Mutating a nanobody against acylphosphatase

Our starting design is a 114-residue nanobody, modelled against a loop-rich face of acylphosphatase. Nothing here is measured: the structures are predictions, and every statement about binding is inferred from them.

Target: MTGPFAHNSVCKISLSSNFLSTLKMSSGSSSTSAKTVNVRVKGVVQGVFYRKWTAENAQQLGLKGWVRNRRDGTVEAVISGDPKSVDDMLQRCKRGPPAAVVTGVDINPTQEAVGQTFDLKPTQ

Starting nanobody: QVQLQESGGGLVQAGGSLRLSCAASGSTGGFPAMGWYRQAPGKQREFVAISNNRRIYYAGSVKGRFTISRDNAKNTVYLQMNSLEPEDTAVYYCNVATDDKAYWGQGTQVTVSA

The two are predicted to dock like this:
């Protein structure tokens, strides 16, 4: 049995665990529930296949939510699902597709409701 | 079908210069993002430079020595490489992208001898 896992890449992004992030969802069942985060990706991230790449990777990981370009030049996503899969997706977002240059990723817990799919939304 | 044609690679002595070109054909539209990546033997492909509309970024290792530019009328991106070092030896790939499509070139070898 090997433990080949590279160590925790802790994102240095300010994440308020007292705000919305919890190990437990309130009013929900006692089971371990979905982790939901709002993500804002900064850099050269629009026009580089980022939205479609995000949706493809999220679907491979069984995640729900959406992704859209923002008029300020960033990419915004809401990503929801199994906590380990969400964390995997967040690490992928730090790299992005090959043509992307990611200079920052802001991650904030959220309780935004998501559908049963991972959607591509139009720019707003 | 979109095809990318890289050119301008070759052998050059340290301190020298090369200019890479990558022309995209087979598309009636332009590409917001056009950029350059490189891969040295035994290493992962790494970012070199990108032009996305008016935003230009460089890898730290090439900033000040390399200059990216583009000619949108020709769907062509250029990489002017000055003050070349042996560590710049790699296959250089261009990449072009829109919001929903991305394409890679076949690569052009750059070799910098001491």
């Amino acid at each position: 049995m090997t433990g080949p896992f590279a160590h925790n890449s802790v994102c240095k992004i300010s994440l308020s665990s007292n705000f919305l992030s919890t190990l437990k969802m309130s009013s929900g069942s006692s089971s371990t529930s979905a982790k939901t985060v709002n993500v804002r990706v900064k850099g050269v991230v629009q026009g580089v296949f980022y939205r479609k790449w995000t949706a493809e990777n999220a679907q491979q990981l069984g995640l729900k939510g959406w992704v859209r370009n923002r008029r300020d030049g960033t990419v915004e996503a809401v990503i929801s699902g199994d906590p380990k899969s969400v964390d995997d997706m967040l690490q992928r977002c730090k790299r992005g597709p090959p043509a992307a240059v990611v200079t920052g990723v802001d991650i904030n817990p959220t309780q935004e409701a998501v559908g049963q799919t991972f959607d591509l939304k139009p720019t707003q | 079908q979109v095809q990318l044609q890289e050119s301008g690679g070759g052998l050059v002595q340290a301190g020298g210069s090369l200019r890479l070109s990558c022309a995209a054909s087979g598309s009636t539209g332009g590409f917001p993002a056009m950029g350059w990546y490189r891969q040295a033997p035994g290493k992962q492909r790494e970012f070199v430079a990108i032009s996305n509309n008016r935003r230009i970024y460089y890898a730290g290792s090439v900033k000040g020595r390399f200059t990216i530019s583009r000619d949108n009328a020709k769907n062509t991106v250029y990489l002017q490489m000055n003050s070349l070092e042996p560590e710049d030896t790699a296959v250089y790939y261009c990449n072009v992208a829109t919001d929903d499509k991305a394409y890679w070139g076949q690569g052009t070898q750059v070799t910098v001898s001491a």

Numbering runs sequentially along each chain, not by an antibody scheme. The nanobody's CDR3 lies along the target's V48 and F49 and reaches R51 and N69, while CDR2 covers the target's V44. From the framework, Y37 and W104 meet the target's P98–A99 loop, and F47 rests on its V101. Mutations are always in the nanobody, and each variant is compared with the template, the best design so far.

1. We begin with P32I and T98I. In CDR1, P32 grazes the target's G47; in CDR3, T98 makes a backbone-to-backbone hydrogen bond with the target's F49. The variant scores below the template, with no reliable pose. Either isoleucine could be responsible.

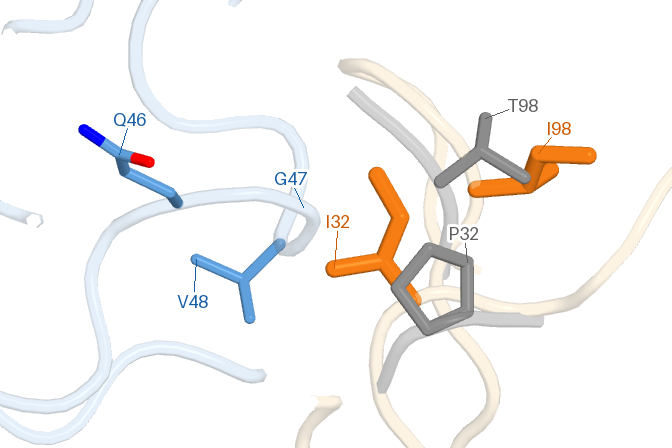
T98I and P32I overlaid on the template's pose near target Q46, G47 and V48, with old side chains gray, new ones orange and target residues blue. Throughout, dashed lines are the polar contacts of just the one model drawn; the description keeps to bonds found in a majority of the models.

2. P32S puts a small polar residue in place of that same proline beside the target's G47. The modelled interaction is essentially unchanged, and the template stays. Serine hydrogen-bonds to the G47 backbone, but nanobody N52 loses its bond to the backbone of target Q46, so gain and loss may cancel.

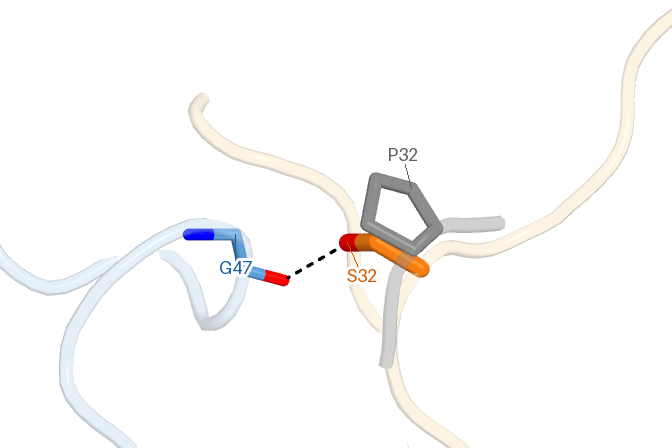
P32S beside target G47.

3. Next come N95L, D99E and K101R, all in CDR3. N95 and K101 only brush the target's A99 and F49, respectively. D99 forms a salt bridge with the target's R51 and hydrogen-bonds to its N69 and G47 backbone. The modelled interaction gets stronger, and this becomes the template. Glutamate keeps all those bonds, arginine remains marginal, and leucine packs against the target's P98 and A99, although nanobody Y37 lets go of A99. Better nonpolar packing is a plausible reason, but no mutation is isolated.

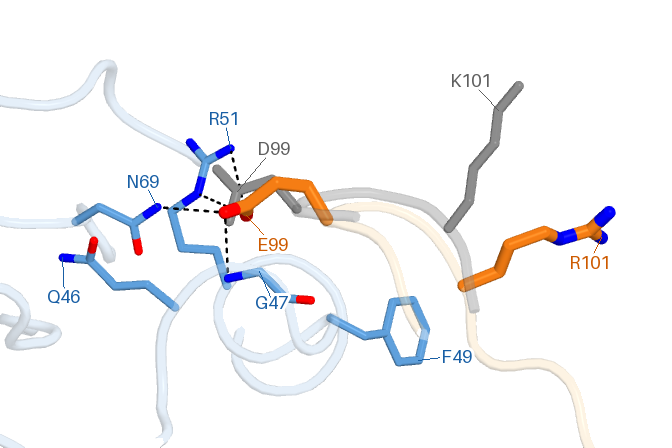
D99E and K101R with target Q46, G47, F49, R51 and N69.

4. I50V and A97V alter two nonpolar contacts: I50, in CDR2, rests on the target's V44 and A99, and A97 on its V48. This pair falls far below the template and yields no dependable pose. Shortening one side chain may leave a gap, or enlarging the other may crowd the loop.

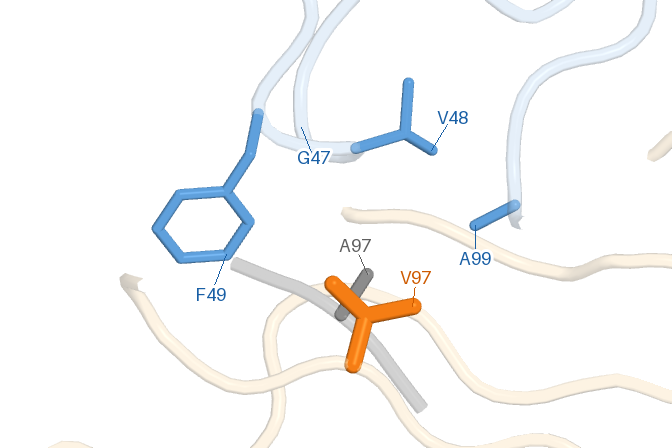
A97V among target G47, V48, F49 and A99.

5. We return to P32S, in a template whose proline now packs against the target's G47. The two score about level, so proline stays. Serine keeps the packing and adds a hydrogen bond to the G47 backbone, perhaps worth little because water can satisfy the same groups.

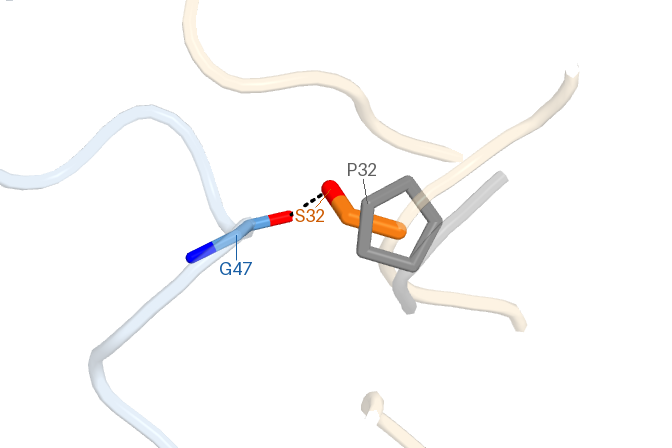
P32S and target G47.

6. Now take A33S, T98L and E99A. A33 lightly touches the target's G47 and V48, T98 pairs with its F49 backbone, and E99 holds its G47, R51 and N69. The modelled interaction gets much weaker, and no convincing pose emerges. Losing the carboxylate is a natural suspect, though the other mutations may contribute.

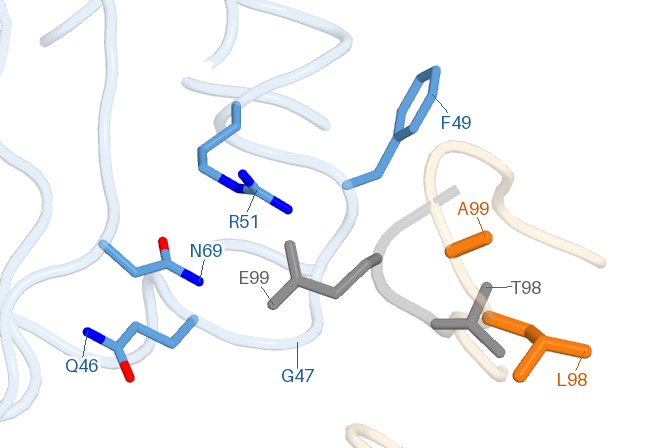
E99A and T98L overlaid on the template's pose, with target Q46, G47, F49, R51 and N69.

7. In CDR2, we have Y57W and Y58M. Y57 lies against the target's V44, V101 and T103, while Y58 has no steady target contact. The variant scores far below the template, without a trustworthy pose. Tryptophan may be too large here, or Y58 may support the nanobody's own structure.

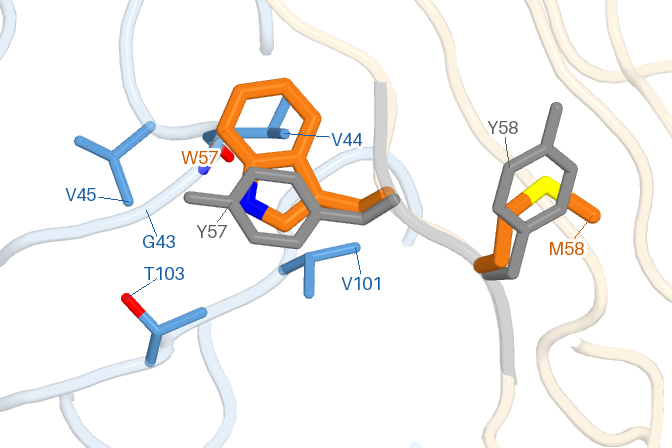
Y57W and Y58M overlaid on the template's pose, near target G43, V44, V45, V101 and T103.

8. G30I changes a CDR1 glycine with no steady target contact, and E99D shortens the acid bonded to the target's G47, R51 and N69. Together they score above the template and replace it. The pose shifts: aspartate keeps R51 and N69 but not G47, nanobody Y57 leaves the target's T103, and I30 makes no lasting contact. These contacts don't explain the gain, and we cannot assign it to either mutation.

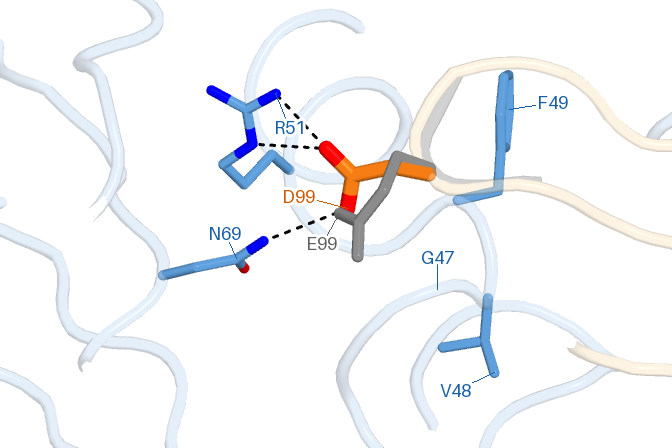
E99D with target G47, V48, F49, R51 and N69, the old nanobody overlaid on the new pose.

9. Consider L95I with D99L. L95 sits on the target's P98 and A99, and D99 engages its R51 and N69. The modelled interaction weakens sharply, leaving no reliable pose. Leucine cannot replace the acid's polar bonds, and isoleucine's different branching may also matter.

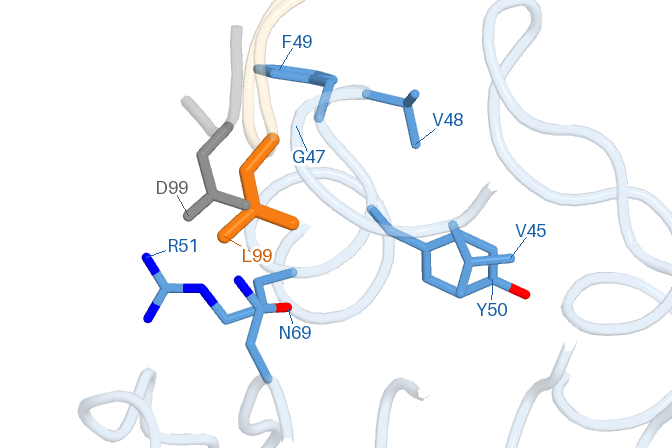
D99L overlaid on the template's pose, among target V45, G47, V48, F49, Y50, R51 and N69.

10. D99S changes only the residue bonded to the target's R51 and N69. It scores far below the template, and the pose becomes uncertain. Serine can hydrogen-bond but is shorter and uncharged, so the carboxylate itself appears important. That fits the earlier alanine and leucine variants too.

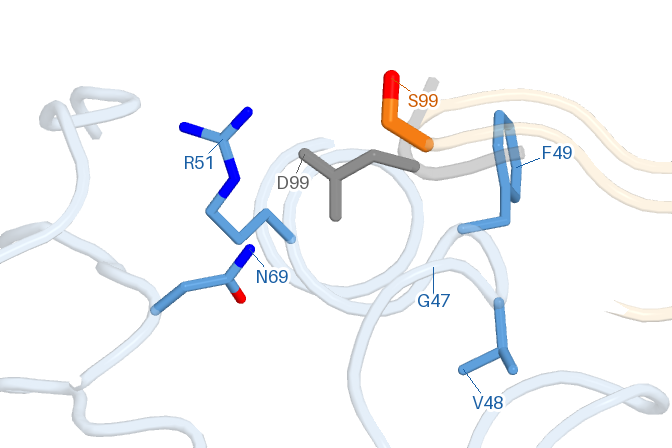
D99S overlaid on the template's pose, with target G47, V48, F49, R51 and N69.

11. I50L swaps one isomer for another at a position now packed against the target's A99. The modelled interaction is much weaker, with no settled pose. Size and hydrophobicity hardly change, which suggests that isoleucine's shape matters.

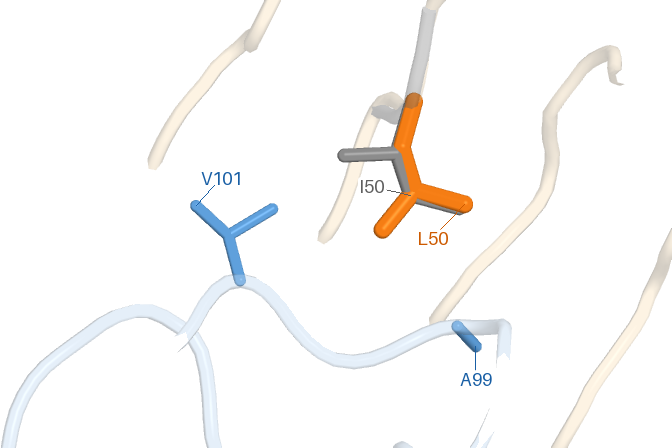
I50L overlaid on the template's pose, near target A99 and V101.

12. R55F replaces a CDR2 arginine that lies on the target's V44 and hydrogen-bonds to its G43 backbone. The result lands far below the template. Phenylalanine still covers V44, but the hydrogen bond is gone, the pose shifts, and nanobody A102 comes off the target's F49. Arginine's polar tip may help position the nanobody.

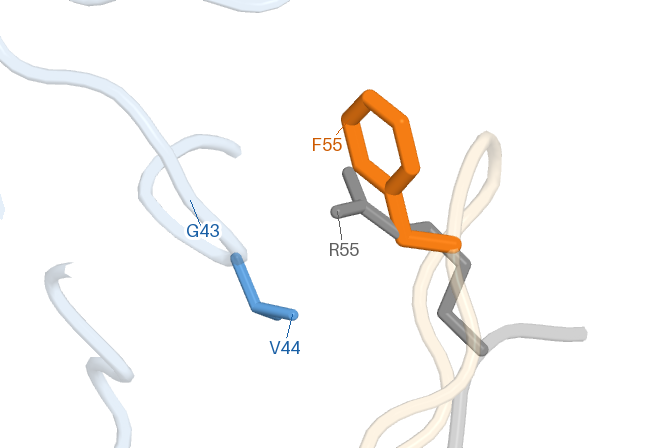
R55F beside target G43 and V44.

13. With D100F, we change a CDR3 aspartate that just grazes the target's F49 and K52. The modelled interaction becomes far weaker. The ring only skims the target's F49, R51 and K52, and nanobody D99 actually regains its bond to target G47. The contacts alone don't account for the drop; probably an acid suits this positively charged helix better.

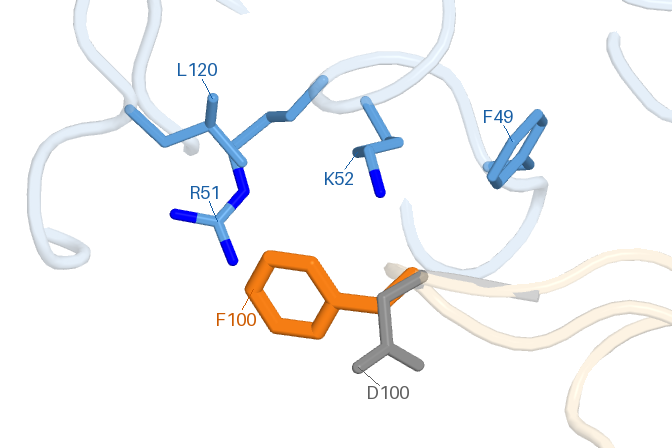
D100F with target F49, R51, K52 and L120.

14. N52Q, L95F and D99E each enlarge a side chain. N52 packs on the target's V44 and bonds to its Q46 backbone, L95 covers its P98 and A99, and D99 holds its R51 and N69. The trio scores far below the template and finds no credible pose. An earlier template tolerated E99, so suspicion leans toward crowding by the other two.

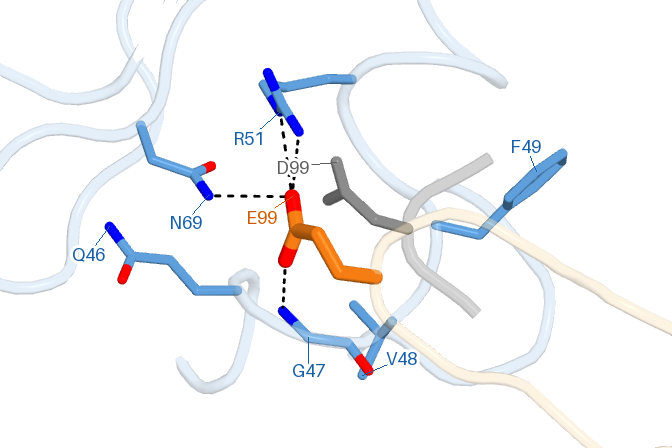
D99E with target Q46, G47, V48, F49, R51 and N69.

15. A97M and R101L replace the alanine against the target's V48 and an arginine in faint contact with its F49. The modelled interaction gets much weaker, and no clear pose results. As with valine, there may be little room at nanobody position 97, though neither substitution there is tested alone.

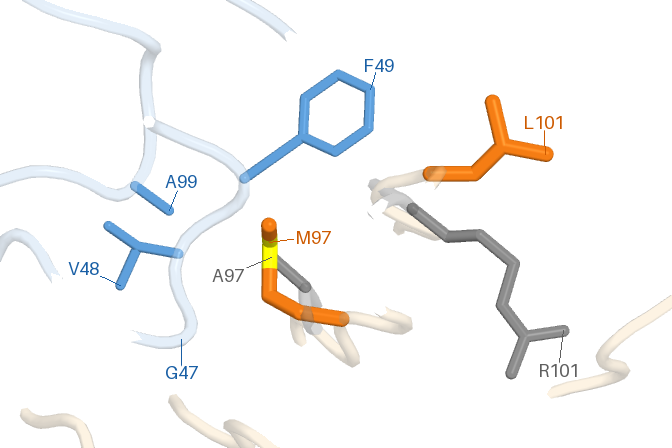
A97M and R101L near target G47, V48, F49 and A99.

16. T98D puts an acid at the position whose backbone pairs with the target's F49. This variant scores above the template and takes its place. The backbone bond survives, while nanobody N52 loses its bond to target Q46. Aspartate gains no direct contact, so the benefit may come from extra negative charge near the target's R51 and K52, or from a subtly different loop shape.

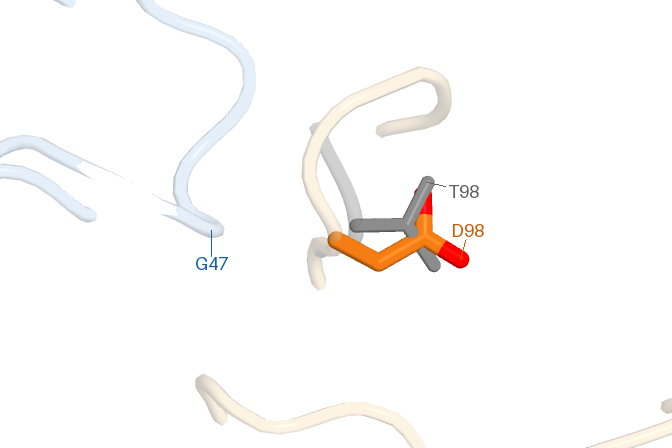
T98D near target G47.

That variant is the best overall, carrying G30I, N95L, T98D and K101R, with position 99 back at aspartate. It scores far above the start, although its predicted interface is only moderately confident.

Final nanobody: QVQLQESGGGLVQAGGSLRLSCAASGSTGIFPAMGWYRQAPGKQREFVAISNNRRIYYAGSVKGRFTISRDNAKNTVYLQMNSLEPEDTAVYYCLVADDDRAYWGQGTQVTVSA

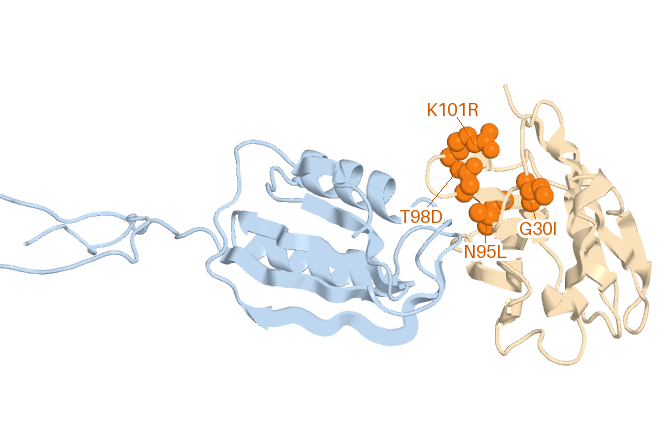
The final complex, with the target pale blue, the nanobody pale orange and side chains that differ from the start as orange spheres.

So what does this target want? The predictions favor an acidic CDR3. Nanobody D98 pairs with the target's F49 backbone, D99 holds its R51 and N69, and D100, in the final model, forms a salt bridge with R51 and contacts K52. Around this they favor closely fitted packing: nanobody L95, Y37 and W104 on the target's P98–A99 loop, I50 on its A99, and small A97 and A102 on its V48 and F49. In CDR2, N52, R55 and Y57 cover the target's V44.

The predictions argue against removing the acid at nanobody position 99, putting phenylalanine at 55 or 100, and reshaping I50. With less certainty, because those mutations come in groups, they also discourage extra bulk at 52, 57 and 97, an aromatic ring at 95, and hydrophobic side chains at 98.